The target was a jacalin-type lectin domain-containing protein from Eutheria.

Target sequence: YILWGGLPCHLTFCPTLSDTYLPAEMQGPGGGSYFYVRGEEQGEIQGIRIFVGMMGLIKGIQLKFGEHWSPRYGAPGGRAQEFLLWSGERITAVAGSARACIRHLRWSTSRGRQATFGRPAGARFSAHPPAAGQQLLSANGQHGLFCLSGIGFNQRCPISDYPCCHTRRYGEAWSLLAATRKVGASERGQESP

Starting minibinder: MSKIKIRKEKVVIKDKSGKLVVLDVESKVDGNTVTATIKVPGKPPEIVTTSKDELKKNKGVQPYKVIIAGQKFFAVLILLKKGSVEVILVKLR

Here is the predicted structure of the unmutated complex.
């Protein structure tokens, strides 16, 4: 029997699960109109533009895919604040906070840079690519009349791409891969009905 | 001969008891008709029917609310350049 020795990671499963994905999770209270920031076919994210209103409310978003900015999504108004990525630089985390509105977003990059938009208030959240070396493909969210009410981040992490799928911080703890780490408690204690 | 485009994927979720559930997610494009089927073990499938025209009204992307294992999701349907449809699940609060 081959439980651990036949796998590239510390997990027990076969290559036939290579097309298995984890759902995204919406951050913030949500509600209002849904949007998907479209453009990943045109290239990787090369820029972030956030529209910030009074009291730091996050009103809208655009992402630059390759050489093209997406349409604006969100509520109207606010001042555009922009952060351009360097060549080969990738987004590695997004943190923020929310009450009824998304109140701030902090974007971290593979080159150790950060860009912060808005002013923190309310419940904190964080999202990471599902795996090291993976990058944010796009974003989605919801908005009302005045602000973003929800923000989510789109990724695909095939389960076969280990260990990248172990360190999921994107959305809530879909810890399927982390929970199956070898603990020494019992190799045959895995439930098999 | 029909030009039917199919995509199939698996998505893992947790049910209310914390048990892992593997969903089979399929999209089918037949002419203008788009059908997304989410098979939930031991339950009737969740089915979303829409059209390419409906997707195009919002830049090729539309969300549809579904309830899976007692939890709320958007099934987000994305019309791809080659005419197939990608389905993304987004967990709601």
């Amino acid at each position: 029997y081959i439980l651990w020795g036949g796998l590239p990671c510390h997990l027990t499963f076969c290559p036939t699960l290579s097309d298995t994905y984890l759902p995204a999770e919406m951050q913030g209270p949500g509600g209002g109109s849904y949007f998907y920031v479209r453009g990943e076919e045109q290239g990787e994210i090369q820029g972030i533009r956030i529209f910030v209103g009074m009291m730091g409310l996050i009103k809208g978003i655009q992402l630059k895919f390759g050489e093209h900015w997406s349409p604006r999504y969100g509520a109207p108004g606010g001042r555009a604040q922009e952060f351009l990525l360097w060549s080969g630089e990738r987004i590695t985390a997004v943190a923020g906070s929310a009450r009824a509105c998304i109140r701030h977003l902090r974007w971290s990059t593979s080159r150790g840079r950060q860009a912060t938009f808005g002013r923190p208030a309310g419940a904190r959240f964080s999202a990471h690519p599902p795996a090291a070396g993976q990058q944010l493909l796009s974003a989605n969210g919801q908005h009302g009349l005045f602000c973003l009410s929800g923000i989510g981040f789109n990724q695909r992490c095939p389960i076969s791409d280990y260990p990248c799928c172990h360190t999921r911080r994107y959305g809530e703890a879909w810890s399927l891969l982390a929970a199956t780490r070898k603990v020494g408690a019992s190799e045959r204690g895995q439930e098999s009905p | 001969m029909s030009k039917i485009k199919i995509r199939k994927e698996k998505v893992v979720i947790k049910d209310k008891s914390g048990k892992l559930v593997v969903l089979d997610v399929e999209s089918k494009v037949d002419g203008n008709t788009v059908t997304a089927t989410i098979k939930v073990p031991g339950k009737p499938p969740e089915i979303v029917t829409t059209s390419k025209d409906e997707l195009k009204k919002n830049k090729g992307v539309q969300p549809y609310k579904v309830i899976i294992a007692g939890q709320k999701f958007f099934a987000v349907l994305i019309l791809l350049k080659k005419g197939s449809v990608e389905v993304i699940l987004v967990k709601l609060r």

All structures and outcomes here were computed, and none was confirmed by experiment.

## Variant 1: positions 59, 76 and 91

Together, p.Lys59Gln, p.Val76Phe and p.Lys91Leu ranked level with the starting binder, which remained the current lead. Gln59 kept the backbone hydrogen bond to target Arg38, while Phe76 traded target Tyr34 for Tyr36 and Asn140. Leu91 preserved backbone pairing with target Ala24 and Met26, which needs no particular side chain, and also touched Glu25.

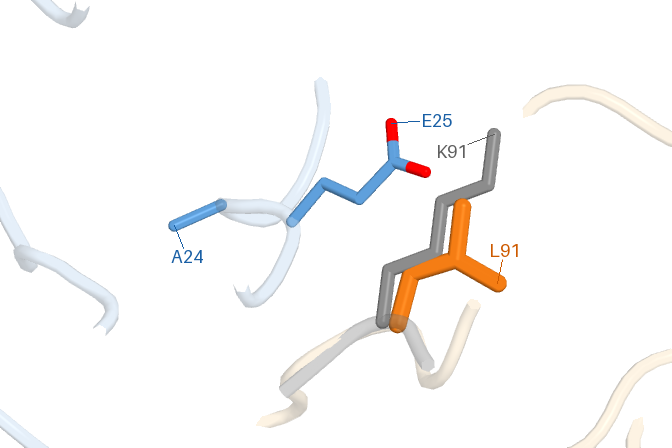
Replacement p.Lys91Leu beside target Ala24 and Glu25, with the old side chain gray, the new orange and target residues blue. In every panel, a dashed line is a polar contact in that particular model; a bond that most other predictions lack is treated as absent in the text.

## Variant 2: position 80

The replacement p.Leu80Ile made no appreciable difference to the ranking and was dropped. Both isomers, on binder strand 6, only grazed target Arg38, so their branching probably mattered little.

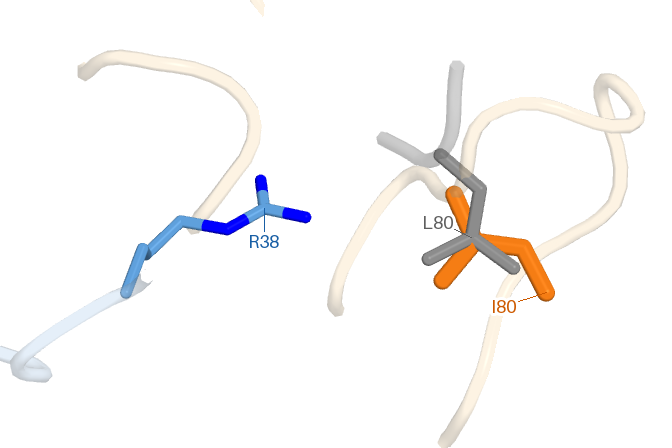
Replacement p.Leu80Ile near target Arg38.

## Variant 3: position 9

With p.Glu9Ala, the design ranked better and became the current lead. On binder strand 1, Glu9 had touched target Tyr21 and formed a salt bridge with Arg156. Alanine kept only the tyrosine contact, and the binder repositioned. Removing a negative charge near target Asp19 may have outweighed the lost bridge.

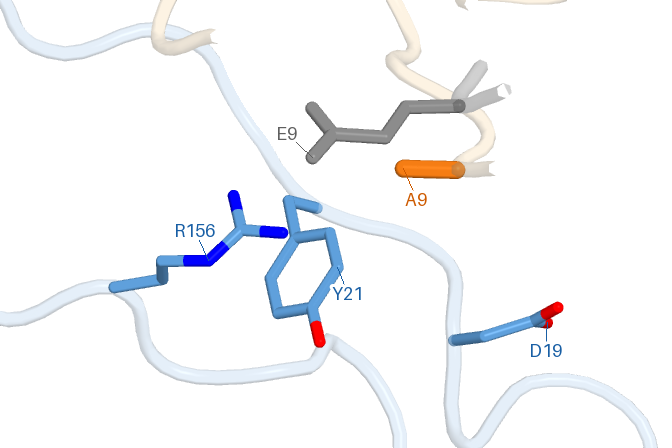
Replacement p.Glu9Ala with target Asp19, Tyr21 and Arg156.

## Variant 4: positions 10, 12 and 20

Combining p.Lys10Asn, p.Val12Phe and p.Leu20Tyr gave a lower rank than the current lead. Strand 1 stayed paired with the target backbone, but Asn10 lost lysine's contact with target Thr20. Phe12 reached target Thr20 and Leu177, and Tyr20 brushed Leu22. The added bulk may have displaced the binder, though no replacement could be blamed individually.

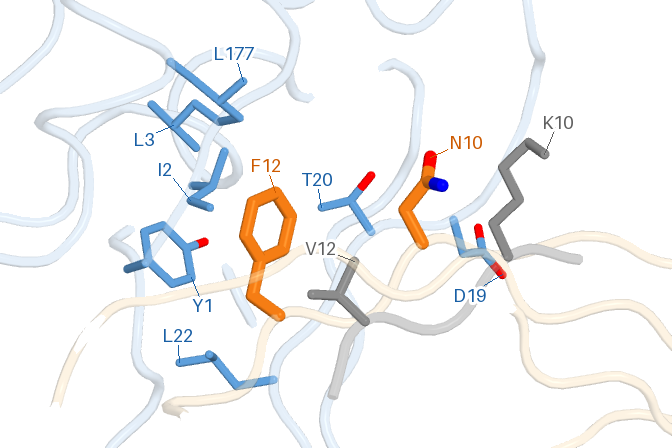
Replacements p.Val12Phe and p.Lys10Asn amid target residues including Asp19, Thr20, Leu22 and Leu177.

## Variant 5: position 9

The p.Ala9Gln variant was expected to be a weaker binder than the current lead. Glutamine added target Asp19 to the Tyr21 contact, but the binder moved, separating its Lys10 from target Thr20 and its Val76 from Tyr36. Those losses may have outweighed the contacts gained.

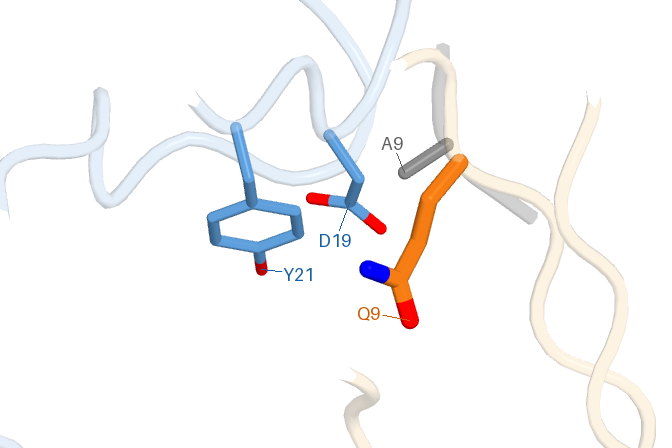
Replacement p.Ala9Gln beside target Asp19 and Tyr21.

## Variant 6: position 79

Introducing p.Leu79Met lowered the rank. Either residue hydrogen-bonded to target Arg38 through its backbone, and small changes elsewhere went both ways. The contacts offered no clear explanation.

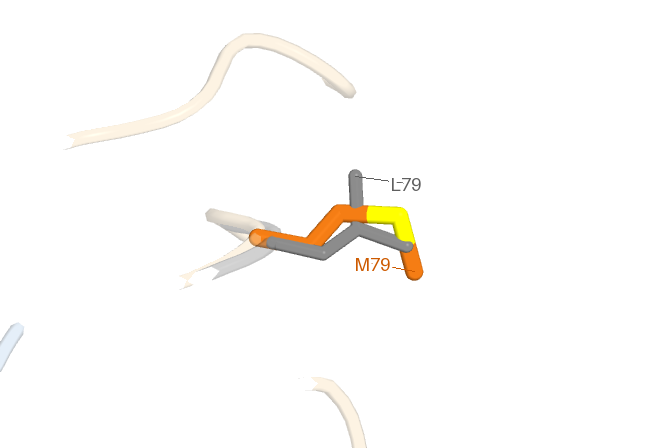
Replacement p.Leu79Met, with no target residue near enough to draw.

## Variant 7: position 9

For p.Ala9Lys the ranking held steady, so Ala9 stayed. Like glutamine, lysine touched target Asp19 and Tyr21, so length alone could not explain this position. Its positive charge may have suited the nearby aspartate enough to offset its bulk.

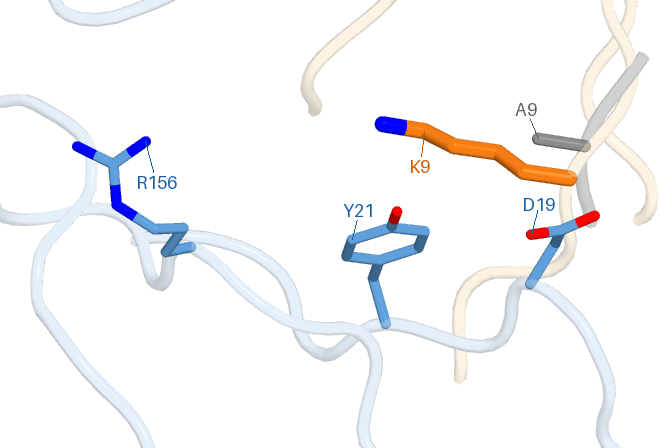
Replacement p.Ala9Lys with target Asp19, Tyr21 and Arg156.

## Variant 8: position 13

The design carrying p.Ile13Met ranked worse than the current lead. Both side chains rested against target Pro23. Isoleucine is stiffer and favors strands, which may have suited strand 1 better than flexible methionine.

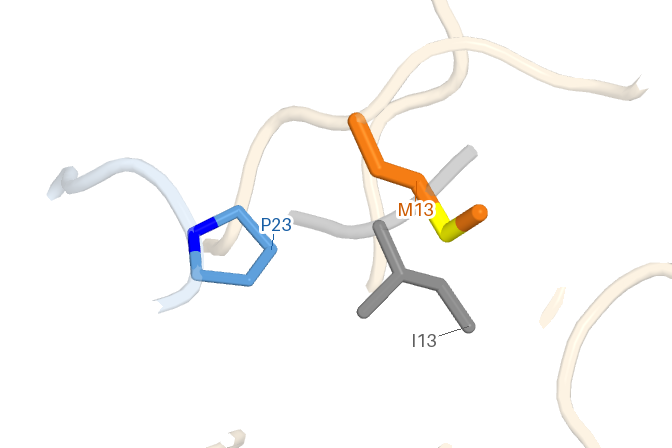
Replacement p.Ile13Met against target Pro23.

## Variant 9: position 91

The replacement p.Lys91Arg ranked about equal to the current lead and was not kept. On strand 7, arginine added a salt bridge to target Glu25 and backbone pairing with Met26. Exposed salt bridges compete with water, which may explain the lack of benefit.

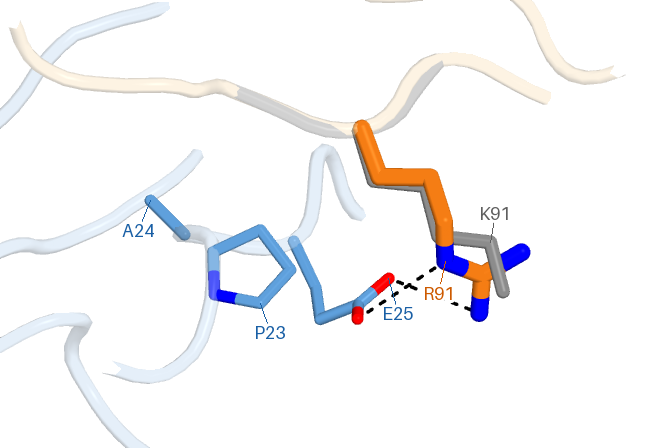
Replacement p.Lys91Arg beside target Pro23, Ala24 and Glu25.

## Variant 10: positions 13, 73 and 74

With p.Ile13Val, p.Phe73Pro and p.Phe74Pro, the design ranked far lower. Binder Ile13 and Phe73 had lain against target Pro23, and Phe74 against Tyr34; now the binder could not be placed reliably. Proline lacks a backbone amide hydrogen, so consecutive prolines plausibly disrupted strand 6, although their effect was not isolated.

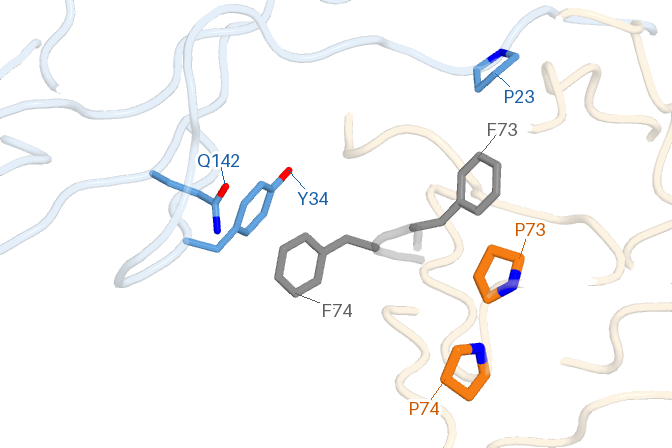
Replacements p.Phe73Pro and p.Phe74Pro, overlaid on the earlier pose, with target Pro23, Tyr34 and Gln142.

## Variant 11: positions 76, 88 and 93

The combination of p.Val76Ile, p.Ile88Ala and p.Arg93Lys was predicted to bind more weakly. Ile76 still met target Tyr34 and Tyr36, but Ala88 lost isoleucine's contact with Arg156. Lys93 only skimmed the target loop where arginine had hydrogen-bonded to the Gly28 backbone and touched Pro29. Either loss could have contributed.

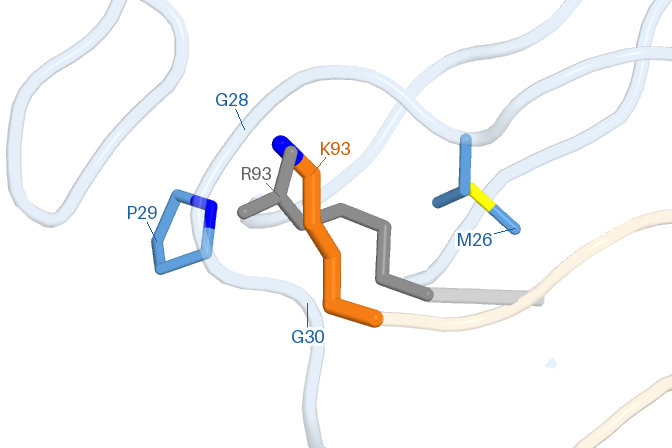
Replacement p.Arg93Lys near target Met26, Gly28, Pro29 and Gly30.

## Variant 12: position 12

The rank was essentially unchanged by p.Val12Glu, and valine stayed. Both residues paired with target Tyr21 through backbone hydrogen bonds, which presumably made the new charge tolerable.

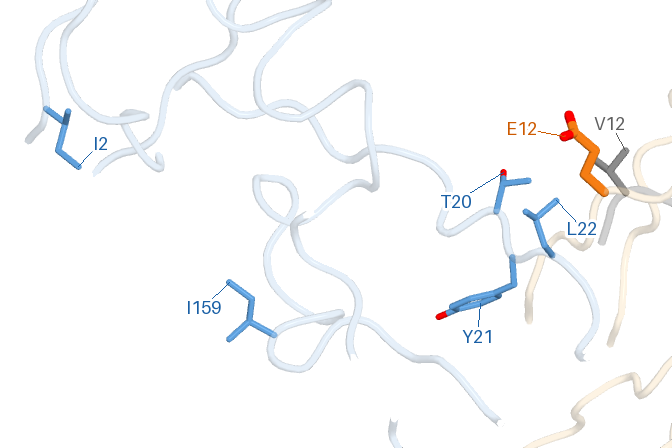
Replacement p.Val12Glu among target residues including Thr20, Tyr21 and Leu22.

## Variant 13: positions 20, 78 and 90

A variant with p.Leu20Asn, p.Ile78Glu and p.Val90Phe ranked far worse. Binder position 20 still made no lasting contact. Glu78 exchanged contacts with target Tyr36 and Glu40 for a salt bridge to Arg38. Val90 had touched target Ala24, whereas Phe90 also reached Met26, Tyr34 and Asn140, and the binder shifted. Crowding there, or charge beside target Glu40, may have been responsible.

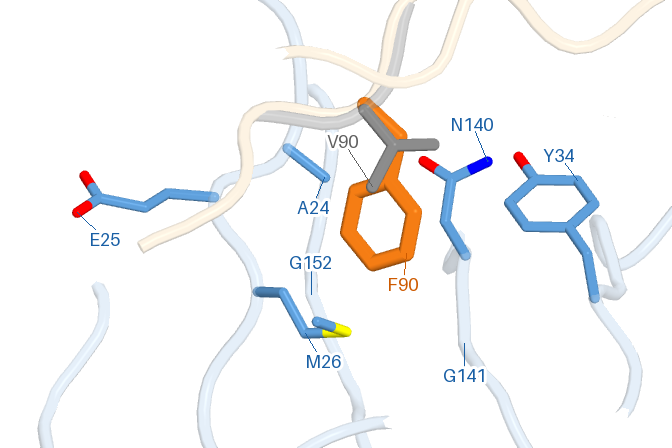
Replacement p.Val90Phe among target residues including Ala24, Met26, Tyr34 and Asn140.

## Variant 14: positions 14, 60 and 90

Together, p.Lys14Leu, p.Gly60Asn and p.Val90Ala ranked higher, and all were carried into the current lead. Leu14 made a hydrophobic contact with target Leu7, where lysine had had no steady partner. Asn60 formed a backbone hydrogen bond to target Arg38 as binder Lys59 lost its own. Ala90 touched target Tyr34 instead of Ala24, perhaps letting strand 7 settle closer. Their separate contributions remained unknown.

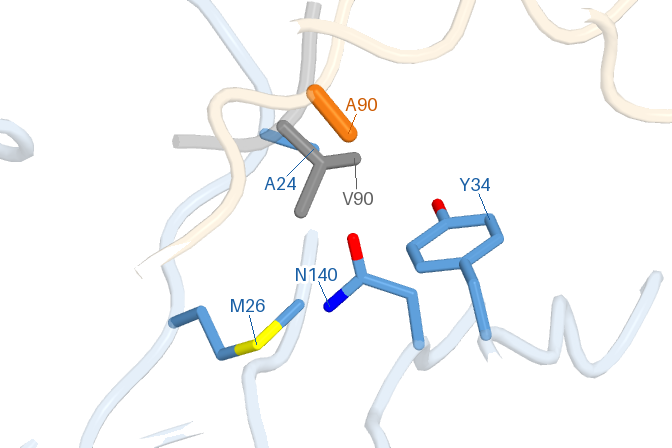
Replacement p.Val90Ala with target Ala24, Met26, Tyr34 and Asn140.

## Variant 15: position 80

With p.Leu80Arg, the design ranked far below the current lead. Leucine had rested against target Glu41; arginine formed salt bridges with Glu40 and Glu41 but approached the positive Arg38. The binder moved, losing its contacts with target Leu7 and the bond from its Asn60 to Arg38. Repulsion and rearrangement probably outweighed the new bridges.

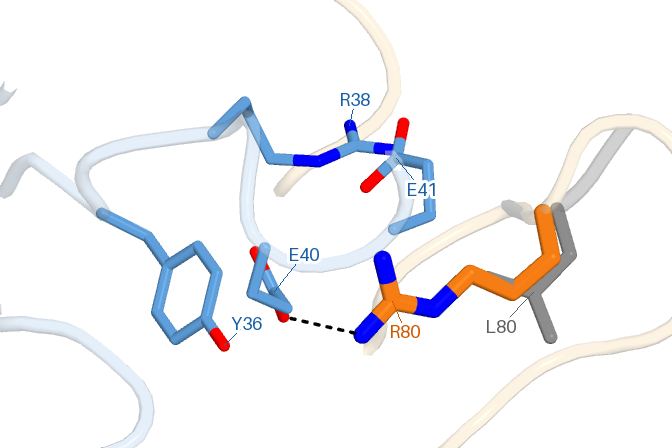
Replacement p.Leu80Arg near target Tyr36, Arg38, Glu40 and Glu41.

## What the predictions favored

Variant 14 was the best overall, combining p.Glu9Ala, p.Lys14Leu, p.Gly60Asn and p.Val90Ala. It ranked far above the start, with a confidently predicted interface.

Final minibinder: MSKIKIRKAKVVILDKSGKLVVLDVESKVDGNTVTATIKVPGKPPEIVTTSKDELKKNKNVQPYKVIIAGQKFFAVLILLKKGSVEVILAKLR

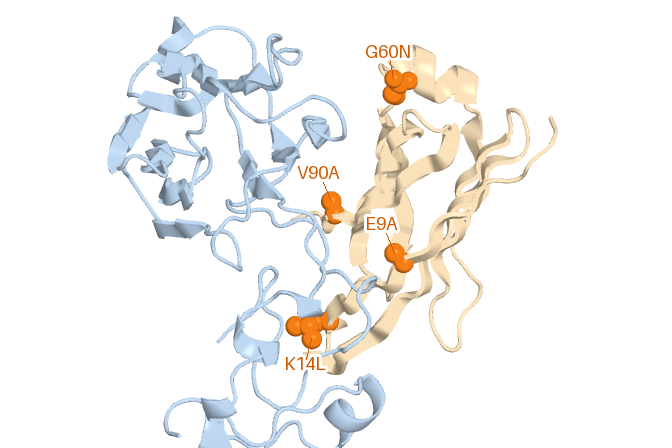
The final complex, with the target pale blue, the binder pale orange and changed side chains as orange spheres.

The predictions favored backbone pairing from binder positions 10, 12 and 89 to target Asp19, Tyr21 and Ala24, with backbone bonds from 60 and 79 to Arg38. Nonpolar side chains carried much of the rest: binder Val11 and Ile13 against target Pro23, Leu14 against Leu7, and Val61, Phe74, Val76, Ile78 and Ile88 across Tyr34 and Tyr36.

On the binder, they preferred alanine or lysine at 9, isoleucine at 13, leucine at 79 and uncharged leucine or isoleucine at 80. Evidence from combined replacements also supported a small residue at 90 and arginine at 93, beside target Gly28.

They disfavored methionine at 13 or 79, arginine at 80 and, less certainly, prolines at 73 and 74 or bulk at 90. No variant that added a salt bridge ranked higher.